The target is a DinB-like domain-containing protein from Spirochaetota.

Target sequence: MAKKSGMRELLAYQLAGHGAHISFAAAVKDFPLELAGRRVPHLEHTAWGLVYHLRIAQWDMLEYARGGEHESLPYPSGYWPKTDGPRDAQEWEQAVRGFGRDLKALQRMVLDPQRDLYAPLRPDSDWSLLQQATMVLDHNAYHVGQLVDLRMLLEVPVRDW

Starting nanobody, numbered sequentially rather than by an antibody scheme: QVQLQESGGGLVQAGGSLRLSCATSTHLSNILLMAWFRQAPGKEREFVAVLLLFNGARDYANSVKNRFTISRDNAKNTVYLQMNSLKPEDTAVYYCAAANHGGDTVGEEEFDNWGQGTQVTVSS

This is the structural model for those sequences.
Amino acid sequence: MAKKSGMRELLAYQLAGHGAHISFAAAVKDFPLELAGRRVPHLEHTAWGLVYHLRIAQWDMLEYARGGEHESLPYPSGYWPKTDGPRDAQEWEQAVRGFGRDLKALQRMVLDPQRDLYAPLRPDSDWSLLQQATMVLDHNAYHVGQLVDLRMLLEVPVRDW
Amino acid sequence: QVQLQESGGGLVQAGGSLRLSCATSTHLSNILLMAWFRQAPGKEREFVAVLLLFNGARDYANSVKNRFTISRDNAKNTVYLQMNSLKPEDTAVYYCAAANHGGDTVGEEEFDNWGQGTQVTVSS
């Protein structure tokens, strides 16, 4: 009997950025790097803050789901950068590429029929692959929304979406 | 609603150790964050330690770093605070707290559910 279709494909579809809101890739497209560290009054995070956070949090959730040795970051400070902007363009580009690479890895994991979506990921946790994937969906949507609004406030709105 | 019950407080001499427990009314997989706070007489309640339950990420207030350890036992739906090398300034009521969402900080406003507290007294 074929394992379920539908759930895995739906999760992978939405992880790929096919939902009610734009993808991470669309939100960072053509972002002017000189604004990556620009503070906006009353907002807690710069564009770099949001991009770094999205990158690290997704990576952390993926590595946890992989099941190997996983070194915890301090929470919440390890999930945010220490500086308002990236050191250089390479640091920005590496975060963007790393996010995309890890997102594809999570999509492959979710689509793997040998992975039980509901089984605990680790012996000392009740968290499942399903819970991790939906947390990634939730977390990405929230902060991508913040990035879209930040772009509007910086007067560089997303235009091609 | 998640109910939280602390235990393990008491009187201990400086340099000693205690382990606090926080039993929850639900599986720990239904909780995103657990934390310990403390409140000394006449002072504001302050952050002590936090644990992100899905991956074990944690952190501590600088004043307790390397002396206190937050941990969990999923089978018992319990989170612990191991307190070593206790000092008189650690004297406080200790509260556990839980949240079903993350946040940018570890301020008490981020936590939805609180225990009633347990007294820890460190004598000189």

Every structure and binding outcome here comes from computation, not measurement.

## Trial 1: L53R and D104E

The binder with L53R and D104E is a weaker predicted hit than the baseline, the best design so far, which here is the starting nanobody. In CDR2, L53 only grazes target W127, whereas arginine rests against it and forms a salt bridge with target D126. In CDR3, E104 keeps the hydrogen bond to target H45 but puts its negative charge near target E44.

Elsewhere, contacts with target Y64, Y75 and D124 are lost, while others appear. Repulsion and these losses may outweigh the salt bridge, though neither replacement can be blamed alone. Both are dropped.

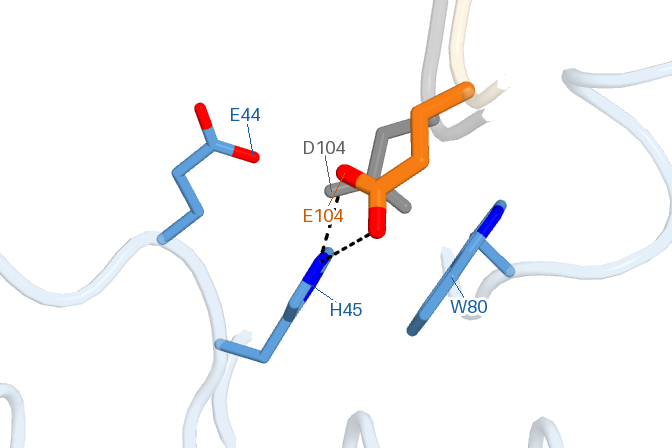
D104E near target E44, H45 and W80, with the old side chain gray, the new one orange and target residues blue. The close-ups each come from a single predicted structure, whose polar contacts are dashed; the discussion ignores those that don't recur across predictions.

## Trial 2: L33R and D59W

Predicted binding by the L33R and D59W variant trails the baseline by a wide margin. L33 in CDR1 normally lies against target Y75, and D59 in CDR2 against target P74. The variant cannot be placed reliably, so its contacts are unknown. Added charge and bulk may disrupt this patch, and neither replacement is kept.

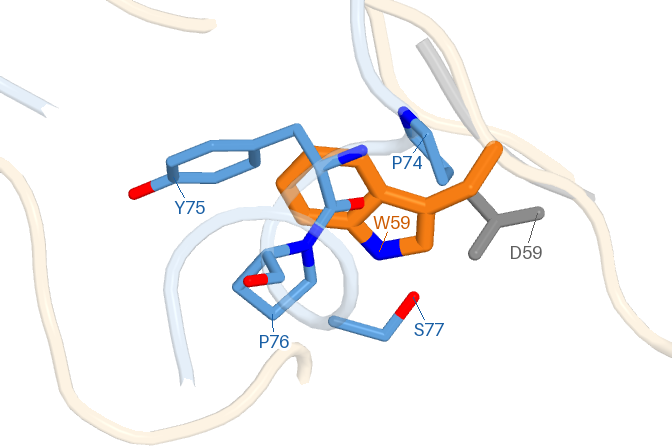
D59W laid onto the earlier design's pose, beside target P74, Y75, P76 and S77.

## Trial 3: A57V

A57V is expected to weaken the complex greatly. This CDR2 alanine sets its methyl group against target Y79, and with valine the model finds no dependable binding arrangement. A branched side chain may simply not fit, so alanine stays.

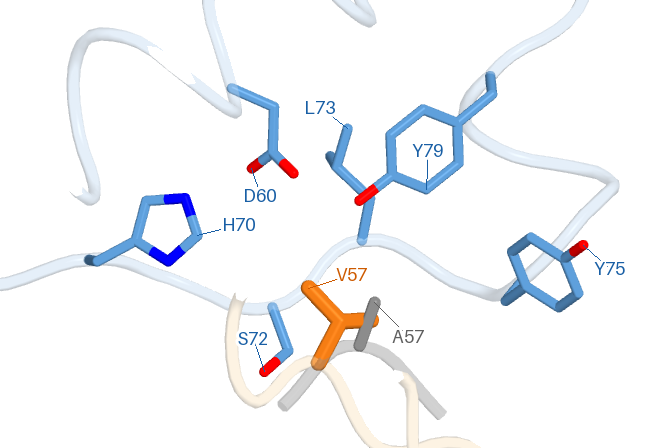
A57V with target D60, S72, Y75 and Y79.

## Trial 4: G56S

According to the model, G56S likely has little effect on binding. The backbone of G56 in CDR2 hydrogen-bonds to target S72, while serine makes no lasting contact. That bond therefore seems dispensable. The baseline keeps glycine.

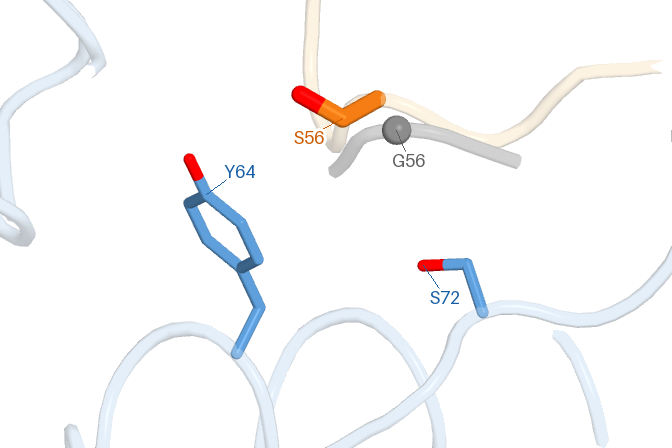
G56S beside target Y64 and S72.

## Trial 5: S29R and R58W

Modelling S29R with R58W suggests essentially unchanged binding. In CDR1, R29 keeps serine's contact with target D126 and adds a salt bridge. In CDR2, W58 preserves the backbone-to-backbone hydrogen bond with target Y75, which plausibly explains why such a different side chain is tolerated. Neither replacement is carried forward.

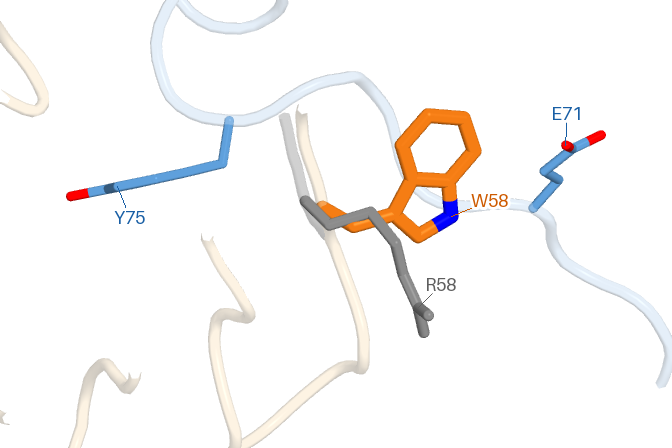
R58W beside target E71 and Y75.

## Trial 6: A57T

The binder with A57T is a weaker predicted hit than the baseline. Threonine trades alanine's packing against target Y79 for a hydrogen bond and touches target S72. Binder R58 shifts its backbone bond from target Y75 to S72, and binder V106 leaves target P76. Together with A57V, this suggests that branching here displaces the neighbouring backbone. Alanine stays.

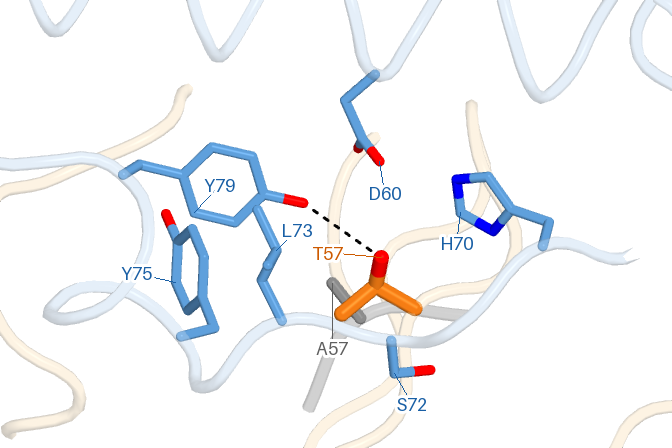
A57T with target H70, S72, Y75 and Y79.

## Trial 7: F54N and G102F

Predicted binding by the F54N and G102F variant surpasses the baseline. In CDR2, N54 gives up phenylalanine's contact with target M61, keeps W127, and hydrogen-bonds to target Q132 through both backbone and side chain. In CDR3, G102 hardly reaches target Y75, whereas F102 lies against target Y75, M135 and H139.

Nearby, binder I31 gains a backbone bond to target W127, and binder L32 meets target M135. The amide appears to suit a polar partner while the ring covers largely nonpolar surface, but this trial cannot divide the credit. Both replacements enter the baseline.

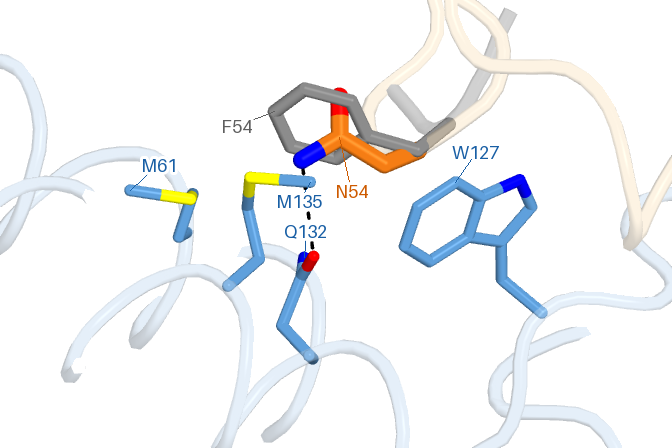
F54N among target M61, W127, Q132 and M135.

## Trial 8: I31G

I31G is expected to weaken the complex. This CDR1 position keeps its backbone bond to target W127, and the only loss is the hydrogen bond from binder N55 to target Y79. The local contacts do not explain the result, although glycine may make the loop too flexible. Isoleucine stays.

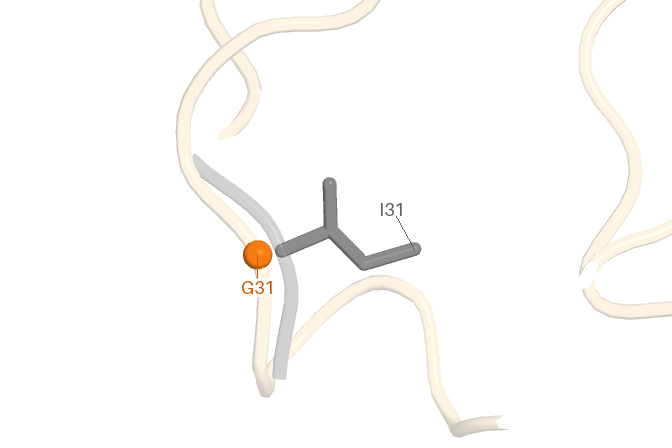
I31G, with no target residue close enough to be drawn.

## Trial 9: T105S

From what the model says, T105S likely leaves binding about the same. Either side chain at this CDR3 position merely brushes target P76, so threonine's extra methyl group probably contributes little. The baseline is unchanged.

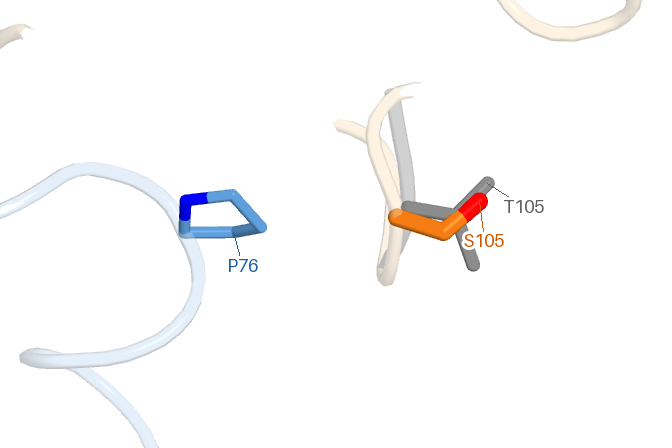
T105S near target P76.

## Trial 10: F102T

Modelling F102T suggests poorer binding. Threonine still touches target Y75 but cannot reach M135 or H139, and binder I31 loses its bond to target W127. Because binder N54 is still present, this trial isolates a contribution from phenylalanine, probably its ability to span the patch. F102 is retained.

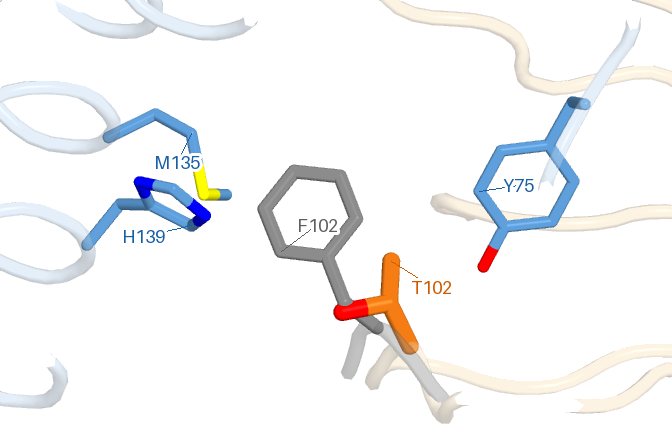
F102T with target Y75, M135 and H139.

## Trial 11: S29G and L32M

The binder with S29G and L32M is a weaker predicted hit than the baseline. G29 keeps a backbone bond to target Q131 and exchanges packing against target D126 for another backbone bond. M32 touches target W127 and M135 just as leucine does. These similar contacts leave the decline unexplained, though both replacements could loosen CDR1. Both are dropped.

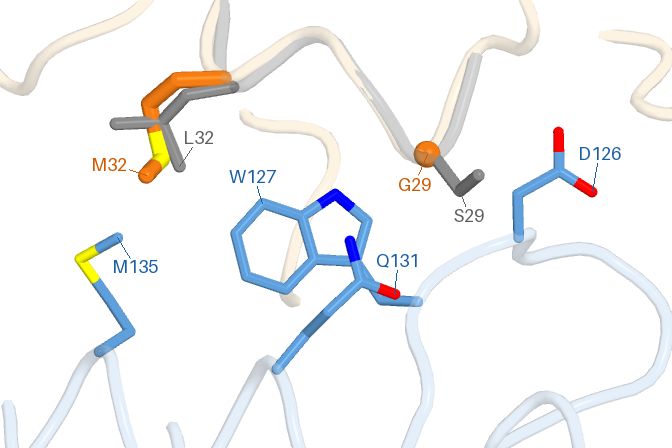
S29G and L32M with target D126, W127, Q131 and M135.

## Trial 12: N55T

Computed binding by the N55T variant exceeds that of the baseline. At this CDR2 position, threonine preserves the hydrogen bond to target D60, the backbone bond to S72 and the contact with Y64. It loses asparagine's bond to target Y79 but adds packing against D60 and M61. Its hydroxyl and methyl groups seem well matched to a site that mixes an acid with nonpolar side chains. N55T joins the baseline.

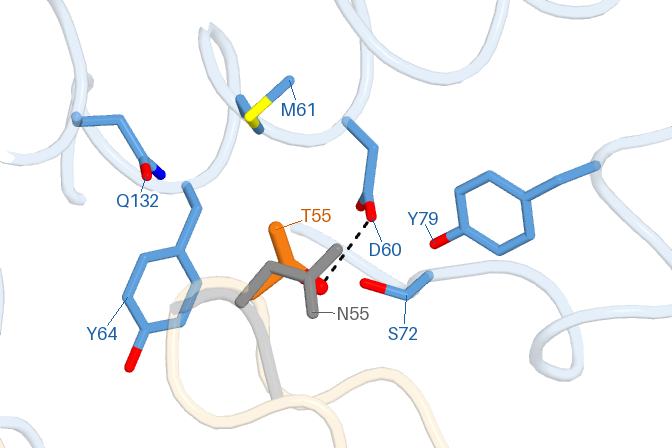
N55T among target D60, M61, Y64, S72 and Y79.

## Trial 13: I31F and D59F

Together, I31F and D59F are expected to weaken the complex. F31 loses the backbone bond to target W127, while F59 adds target Y75 to its contact with P74. Hydrogen bonds also disappear from binder T55, R58 and D104 to target S72, Y75 and H45, respectively. One or both rings may push the loops out of alignment, costing more than the added packing returns. Neither is kept.

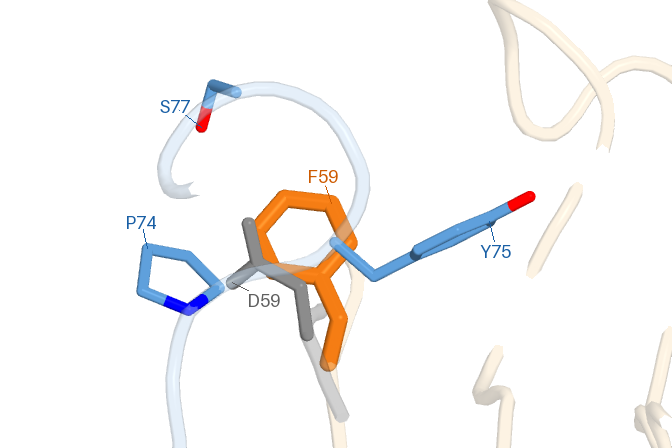
D59F beside target P74, Y75 and S77.

## Trial 14: G103I

According to the model, G103I likely enhances binding. Isoleucine retains this CDR3 position's backbone bond to target Y75 and adds a hydrophobic side chain against the same residue. Binder A57 also gains contact with that tyrosine as binder V50 loses it, and binder D104 meets target W80. Better burial of the tyrosine is a plausible reason for the gain. G103I is carried forward.

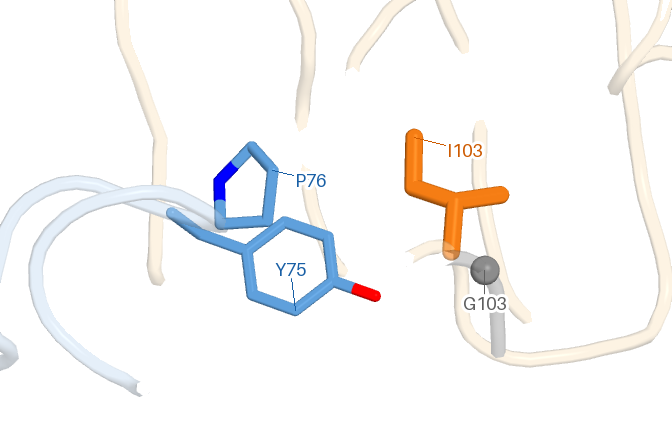
G103I beside target Y75 and P76.

## Trial 15: D59N

Modelling D59N suggests little change in binding. Asparagine stays against target P74 and adds a hydrogen bond to target S77. The negative charge appears unnecessary, and the new bond may only replace one to water. The baseline keeps aspartate.

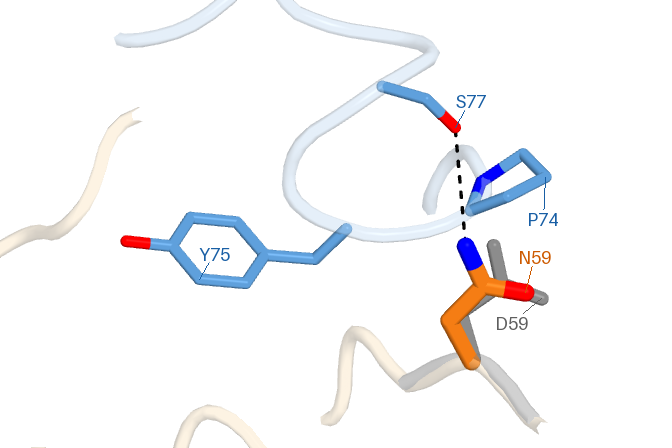
D59N beside target P74, Y75 and S77.

## Trial 16: L32D and F102W

The binder with L32D and F102W is a weaker predicted hit than the baseline. D32 largely loses leucine's packing against target W127 and M135. W102 keeps target M135 and H139 and reaches the target's A57, M61 and Y79, but leaves Y75. A charge beside nonpolar surface, the lost tyrosine contact, or both could be responsible. Neither replacement is kept.

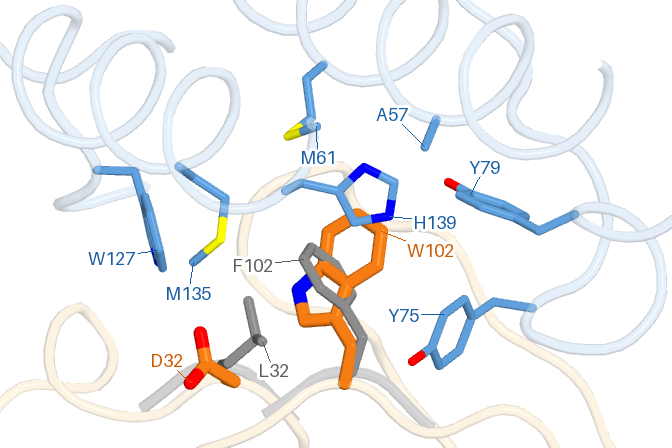
F102W and L32D with target M61, Y75, Y79, W127, M135 and H139.

## The final design and what the target favors

The best design is the baseline from trial 14. It carries F54N, N55T, G102F and G103I, and is predicted to bind far better than the starting nanobody, with a confidently modelled interface.

Final sequence: QVQLQESGGGLVQAGGSLRLSCATSTHLSNILLMAWFRQAPGKEREFVAVLLLNTGARDYANSVKNRFTISRDNAKNTVYLQMNSLKPEDTAVYYCAAANHFIDTVGEEEFDNWGQGTQVTVSS

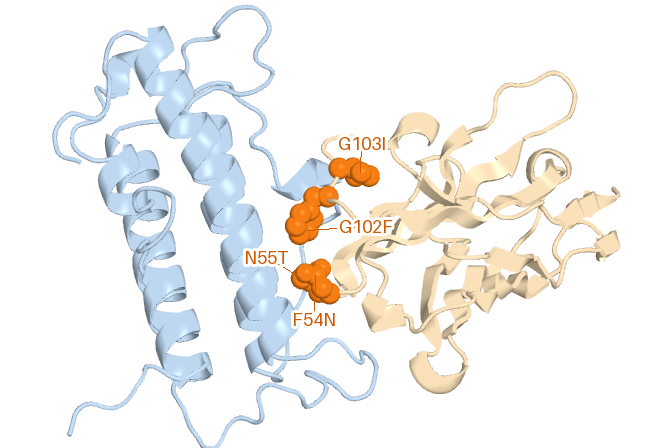
The whole final complex, with the target pale blue, the binder pale orange and side chains that differ from the start as orange spheres.

The predictions favor hydrophobic side chains around target Y75, supplied by binder L33, L52, A57, F102 and I103 and supported by backbone bonds from positions 58 and 103. Phenylalanine at 102 also extends to target M135 and H139, while leucine at 32 covers target W127 and M135. Compact polar residues suit the neighbouring sites: threonine at 55 for target D60 and M61, and apparently asparagine at 54 for target Q132, although that replacement is never tested alone.

The predictions disfavor branching at binder position 57, glycine at 31 and shrinking 102 to threonine. Paired replacements also caution, less certainly, against charges at 32 or 33 and large aromatic rings at 59. Neither variant with a salt bridge to target D126 improves predicted binding. What the predictions favor most is added nonpolar packing that leaves the backbone bonds to target Y75 in place.